Designing a minibinder against a TPR repeat-containing protein

A phenylalanine sits on one of the target's helices, and side chains from three binder helices gather around its ring. The target is a TPR repeat-containing protein from Planctomycetota, and its partner is a 94-residue minibinder. All structures and outcomes here are computed, not measured in an assay.

Target: MSRREKIEAMLVDDPTDTFLRYSLAMEFRSEGNSEQSLEKLGELTRDKEPYVPAFFMAGQQLVELGRVDEARGMLRDGIEEARRQGNSHAAAEMSELLASLGSLGEGSDADEDDDL

Starting binder: MKEKKIKKKIKAILRRIFNSPFFLELGGASGISDDDFLELLEMYRKVLNNDDPSESDLEKLINLLEKNYKDYGDYAFEILLRRIRRLIRKLKKQ

A model of the two together, with the target as the first chain:
């Protein structure tokens, strides 16, 4: 069985398990299936107790896909949730990624990248 | 001290580890083997989804985390794993 299929079999027994659902999303990402990965991560961000790593990984994936405005929204929501959960380390990690998105246009041009 | 209380403390620290952004990279950029990763998932279920996990299962999970976590040298998680190790030693004395 593939790694993803083994995780899916575990989820039959524990369908709401946060870490197994997250692991499945990461396997979809590794298989190049970004759409299913983002769908699963989005579900984790909307749980009653949101899974903070899901915000970061969804944000990172959205950046990779060029969906930068969506990435900013995901990271801002993740920062707020990490702070609510008392997870200052996660909030700092996401803040760093969010800040890097503000500099992407500068990195592609001397001062401006809005010609396109 | 009661075994169940010690195990509850160990599980609370483990939940902090599994909610850490560092753990985001164990499956992707960590270099963890497929065998170790699948065993980690199995031990995660046996420990965190169990009100009274065995000492053996607790040790297996911690050994997997230490083996794969130390490769990245993240000092913050070394402290958390050492706390768990102290609690496991207390558990063995019960």
């Amino acid at each position: 069985m593939s790694r993803r299929e083994k995780i899916e079999a575990m989820l039959v027994d524990d369908p709401t398990d946060t870490f197994l659902r997250y692991s499945l999303a990461m396997e979809f990402r590794s298989e190049g299936n970004s759409e299913q990965s983002l769908e699963k991560l989005g579900e984790l961000t909307r749980d009653k107790e949101p899974y903070v790593p899901a915000f970061f990984m969804a944000g990172q994936q959205l950046v990779e896909l060029g969906r930068v405005d969506e990435a900013r929204g995901m990271l801002r929501d993740g920062i707020e949730e990490a702070r609510r959960q008392g997870n200052s380390h996660a909030a700092a990690e996401m803040s760093e990624l969010l800040a890097s998105l503000g500099s992407l246009g500068e990195g592609s041009d001397a001062d401006e990248d809005d010609d396109l | 001290m009661k075994e169940k209380k010690i195990k509850k403390k160990i599980k609370a620290i483990l939940r902090r580890i599994f909610n850490s952004p560092f753990f985001l990279e164990l499956g992707g950029a960590s270099g963890i083997s497929d065998d170790d990763f699948l065993e980690l998932l199995e031990m995660y279920r046996k420990v965190l989804n169990n009100d009274d996990p065995s000492e053996s299962d607790l040790e297996k999970l911690i050994n997997l985390l230490e083996k794969n976590y130390k490769d990245y040298g993240d000092y913050a998680f070394e402290i958390l794993l050492r706390r768990i190790r102290r609690l496991i030693r207390k558990l063995k004395k019960q």

That phenylalanine is target F19, met by binder F18, F23, L41 and Y44. Binder helix 3 lies along a hydrophobic strip, with salt bridges from D34 to target R3 and from R45 to target D13 and D14. Helix 2 touches target Y22 and A90. Each mutant is built on the current lead, the best design so far, and only improvements carry forward. Residues belong to the binder unless marked as the target's.

1. The binding outlook for D34N/L41M is likely negative. In helix 3, D34 pairs with target R3, while L41 nestles among target I7, M10, F19, L20 and S23. Asparagine removes the charge, and methionine trades a branched side chain for a more flexible one. Either could matter, but the mutant cannot be placed reliably on the target.

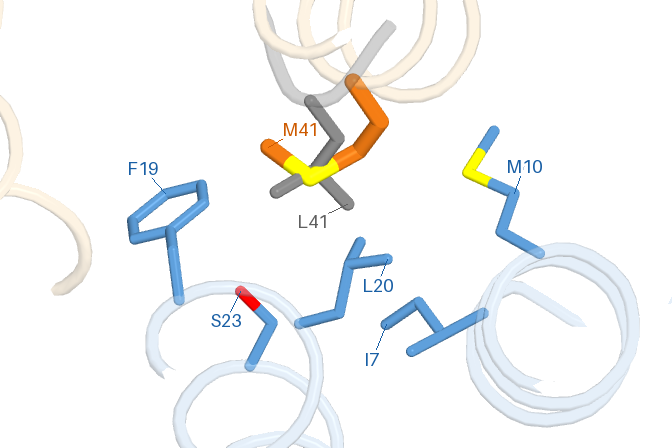
L41M beside target I7, M10, F19, L20 and S23, with the old side chain gray, the new one orange and target residues blue. Here and below, any dashes link polar atoms that lie close in one sampled model; the discussion ignores those that don't recur across predictions.

2. The predicted interface for F37Y/E42R/R45K is worse than the current lead's. Originally F37 rests against target R3, E42 touches target M10, and R45 reaches target D13 and D14. Lysine keeps the charge but may lack arginine's reach. With no dependable model of the new complex, that remains a guess.

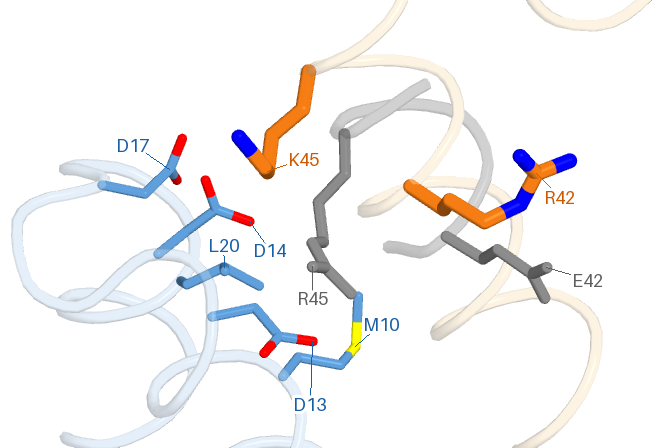
R45K and E42R near target M10, D13, D14, D17 and L20.

3. With A76Y, predicted binding improves. Alanine in helix 5 makes no steady contact, whereas tyrosine reaches target H89, plausibly a favorable meeting of rings. Elsewhere E25 picks up target M57, although Y44 loses its hydrogen bond to target D17 and R45 its bridge to target D13. This mutant becomes the current lead.

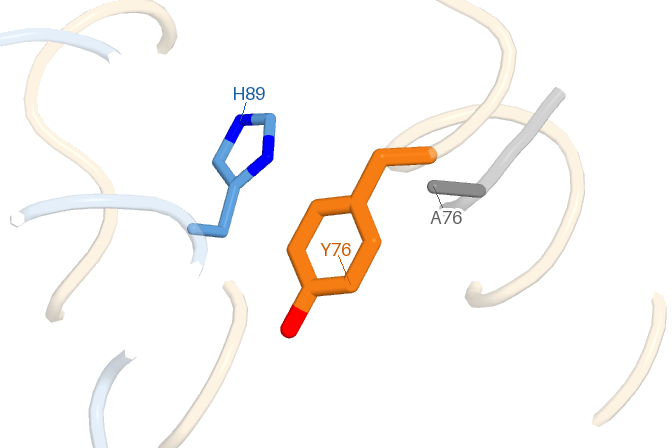
A76Y and target H89.

4. In terms of predicted binding, L24A/A29I is neither a gain nor a loss. Shrinking L24 in helix 2 gives up target F19 and Y51, but alanine keeps target Y22 and P53, adding a backbone hydrogen bond to the former and contact with target M57. F23 now meets target F19, perhaps compensating. Position 29 stays off the interface, and neither swap is kept.

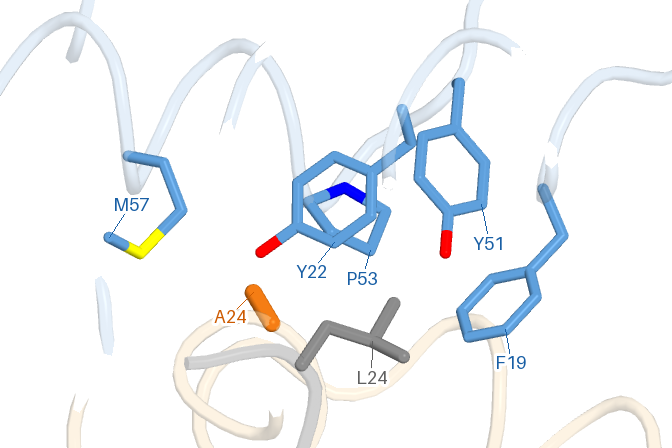
L24A among target F19, Y22, Y51, P53 and M57.

5. The L41F/R45M mutant is expected to associate less readily than the current lead. Phenylalanine may crowd the patch that L41 fills at target I7, M10, F19 and L20, and methionine cannot replace R45's salt bridge to target D14. Both explanations are tentative, since the mutant's position on the target is uncertain.

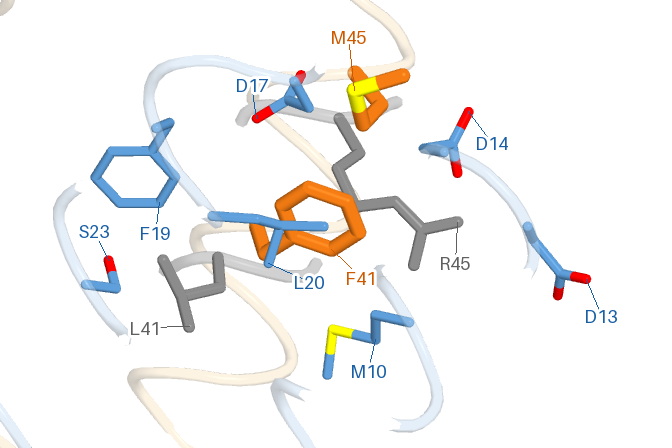
L41F and R45M facing target M10, D13, D14, F19 and L20.

6. For G28F/L38I, the binding outlook is likely positive. G28 in helix 2 has no stable contact, but phenylalanine lies against target Y22, S23 and M26. I38 touches target K6, as leucine did. F22 also gains a backbone hydrogen bond to target E93, and E42 meets target M10. Covering a largely hydrophobic patch with F28 is a plausible cause, though neither swap is tested alone. Both carry forward.

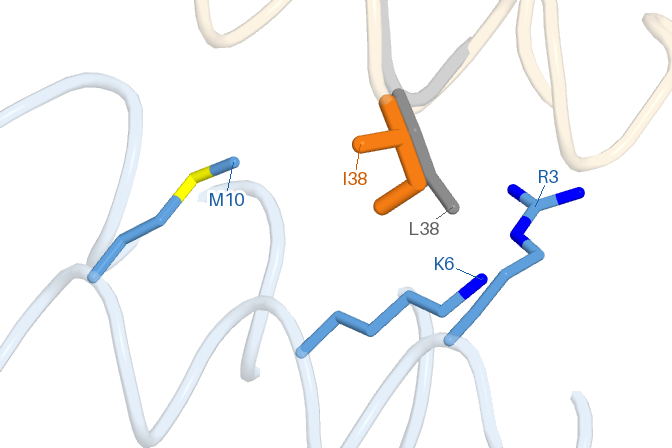
L38I beside target R3, K6 and M10.

7. The modelled interface for F37L/Y44R/R45V is poorer than the current lead's. L37 keeps target R3 but lets go of target I7. V45 loses arginine's bridge to target D14 and its contact with target L20. R44 forms a salt bridge with target D17, while N49 loses its hydrogen bond there. The new charge pair apparently cannot cover the combined losses.

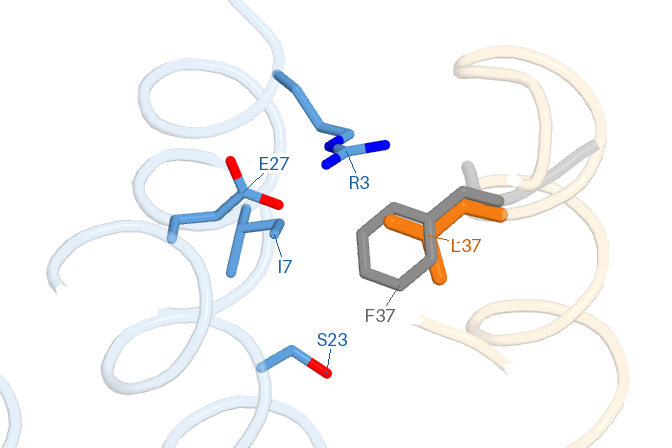
F37L with target R3, I7, S23 and E27.

8. With E25V/F37I/R45S, predicted binding deteriorates. V25 touches target F56 as well as M57, but I37 falls short of target I7, and E42 leaves target M10. Serine only grazes target D14, arginine's former salt-bridge partner. The losses along helix 3 seem to outweigh the added contact on helix 2.

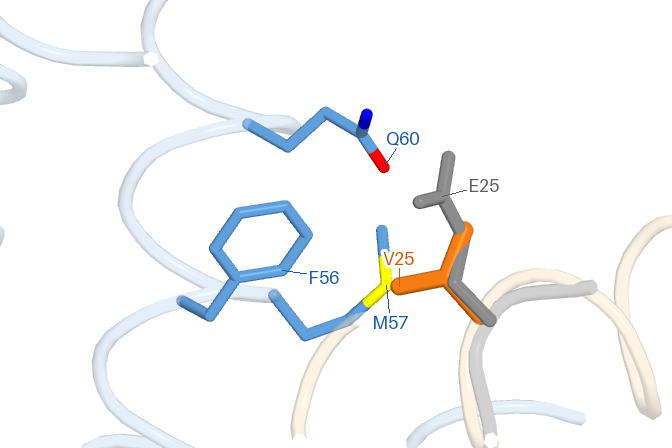
E25V near target F56, M57 and Q60.

9. In terms of predicted binding, F18L/S20H/E25F is a step backward. The swapped positions explain little: L18 retains target F19 and the backbone hydrogen bond to target Y51, H20 remains peripheral, and F25 still meets target M57. The cost may lie with their neighbors, as P21 loses target P53, F22 its hydrogen bond to target E93, and F28 target Y22.

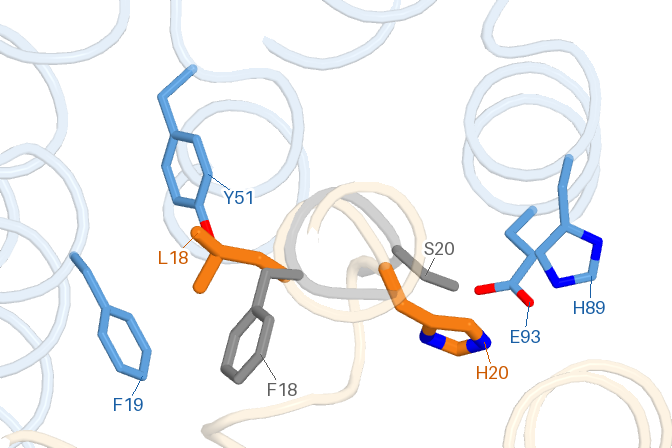
F18L and S20H with target F19, Y51, H89 and E93.

10. The L41S/E42W mutant is predicted to bind less readily than the current lead. Small, polar serine keeps target F19 but abandons target I7, M10 and L20, probably leaving that greasy patch poorly covered. Tryptophan finds no steady partner where glutamate touched target M10. On helix 2, F28 also slips off target Y22 and M26.

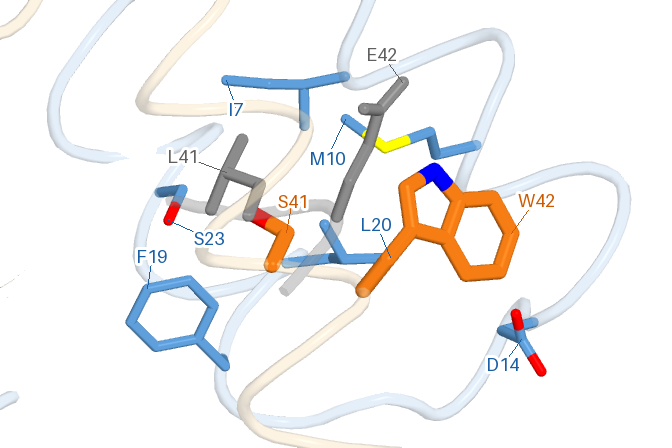
L41S and E42W beside target I7, M10, D14, F19 and L20.

11. The binding outlook for E25Q/Y76R/I84V is likely negative. Q25 keeps target M57 and adds target F56, while position 84 remains out of contact. R76 leaves target H89 and merely brushes target E93. Losing the tyrosine ring is a reasonable suspect, though the other swaps may contribute.

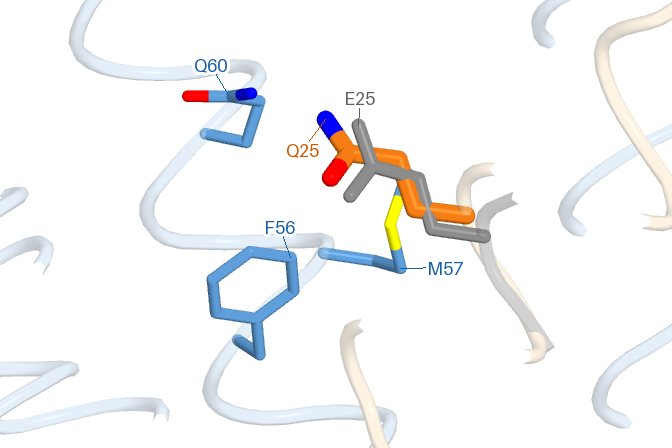
E25Q facing target F56, M57 and Q60.

12. The computed interface for D34G/Y76E is worse than the current lead's. Glycine erases the salt bridge to target R3, and F37 loses that arginine too. E76 hardly reaches target H89. Y44 regains its hydrogen bond to target D17 as N49 loses its own, an exchange that seems to do little for two weakened sites.

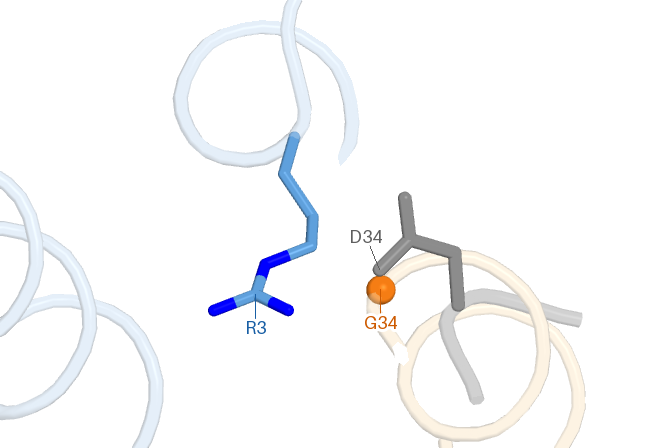
D34G and target R3.

13. With Y44L/Y76L, predicted binding declines. Y44 leans on target F19, whereas L44 has no lasting contact. L76 still touches target H89, so that contact alone is not enough. L24 also loses target F19, F28 target Y22, and F37 target I7, suggesting a shift in how the binder sits.

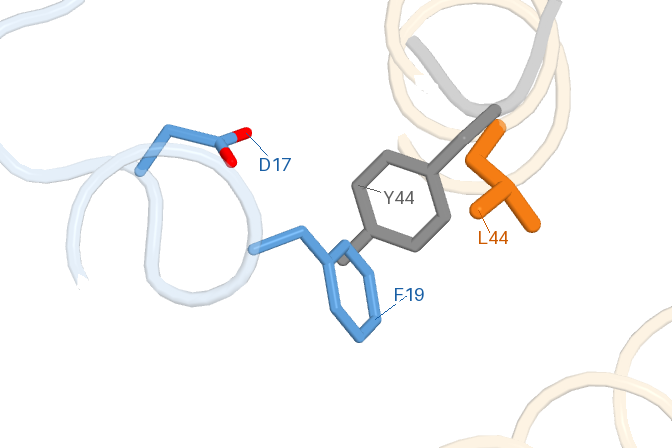
Y44L near target D17 and F19.

14. In terms of predicted binding, E25Q/Y44K/Y69F is an improvement. Q25 again spans target F56 and M57, a nonpolar surface that may prefer an amide to a charged carboxylate. K44 holds on to target F19, and its charge may suit the nearby target aspartates, although no salt bridge appears. Loop position 69 has no steady contact either way. Credit cannot be divided, and all three swaps join the current lead.

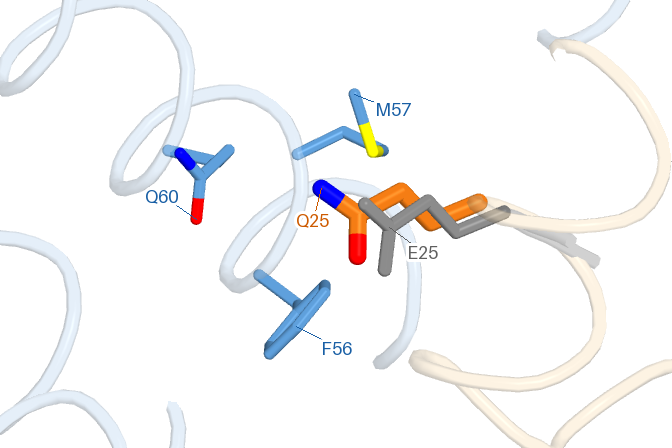
E25Q alongside target F56, M57 and Q60.

15. The F22K/D52N mutant is expected to associate more readily than the current lead. K22 preserves phenylalanine's contact and backbone hydrogen bond with target E93, then adds target F56 and a salt bridge to target E96. Lysine seems well matched here, offering a hydrocarbon stem to the ring and a charged tip to the acid. Loop position 52 stays off the interface, though an indirect effect is possible. Both swaps are kept.

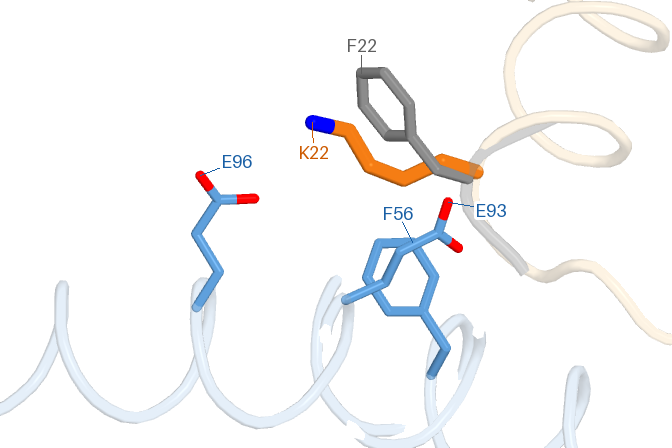
F22K among target F56, E93 and E96.

16. For F37L alone, the binding outlook is likely neutral. Leucine again keeps target R3 and loses target I7. Meanwhile L41 gains target S23, F77 gains target H89, and K22 leaves target F56. This tolerance suggests that mutant 7 suffers mainly from Y44R/R45V, although the lead has since changed. F37 stays.

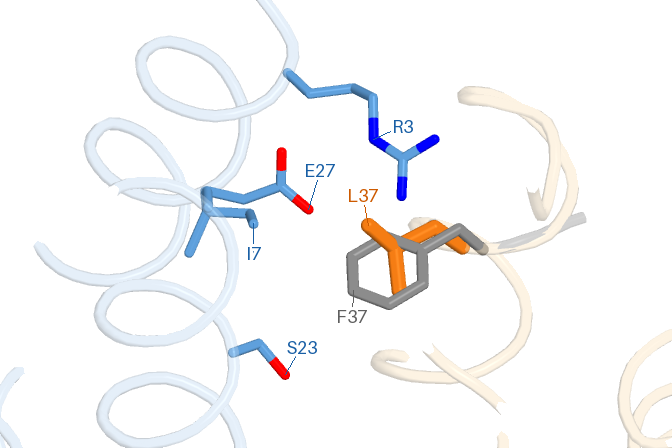
F37L near target R3, I7, S23 and E27.

17. The predicted interface for S20N/E55V/D74H is worse than the current lead's. N20 hydrogen-bonds to target E93, which serine only skims, while K22 loses target F56. Positions 55 and 74 have no steady target contact before or after. These contacts do not clearly explain the decline.

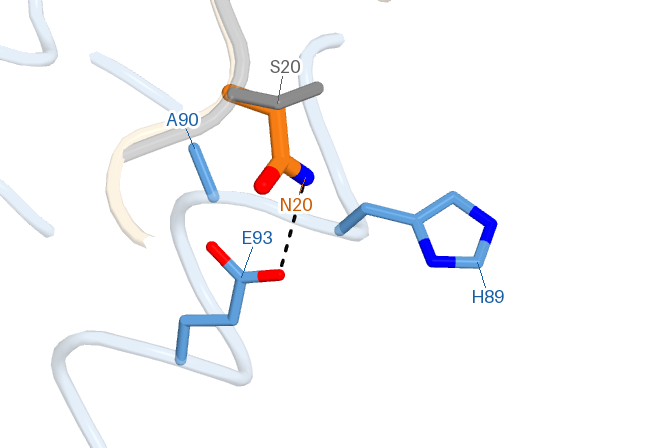
S20N beside target H89, A90 and E93.

The best design is mutant 15, carrying F22K/E25Q/G28F/L38I/Y44K/D52N/Y69F/A76Y. Its interface is confidently modelled, and its predicted binding is far better than the starting binder's.

Final binder: MKEKKIKKKIKAILRRIFNSPKFLQLGFASGISDDDFIELLEMKRKVLNNDNPSESDLEKLINLLEKNFKDYGDYYFEILLRRIRRLIRKLKKQ

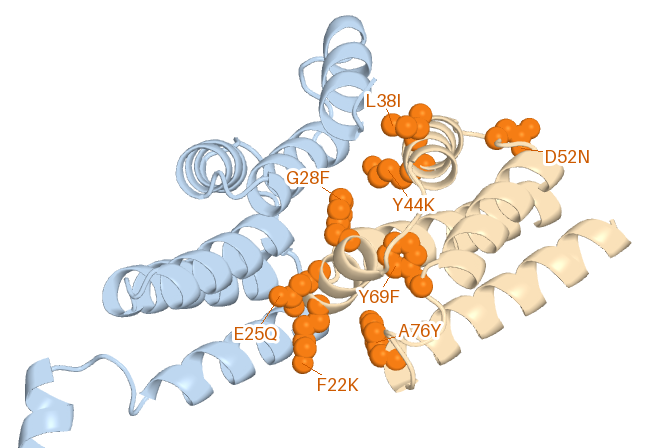
The final complex, with the target pale blue, the binder pale orange and side chains that differ from the start as orange spheres.

For this target, the predictions favor a hydrophobic center bordered by charge pairs. F18, L24, F28, L41 and K44 surround target F19, with L41 also covering target M10 and L20, and the F28 ring extending to target Y22 and M26. At the edges, they favor an acid at 34 for target R3, arginine at 45 for target D14, and lysine at 22 for target E96. Neutral Q25 sits against target F56 and M57. Tyrosine at 76, against target H89, is the only gain shown by a lone swap. Position 37 accepts leucine, and 24 appears to accept alanine.

The predictions argue against replacing D34, L41, R45 or Y76: every mutant that does so fares worse, though always with other swaps present. They also discourage adding a hydrogen bond or salt bridge at the expense of existing packing.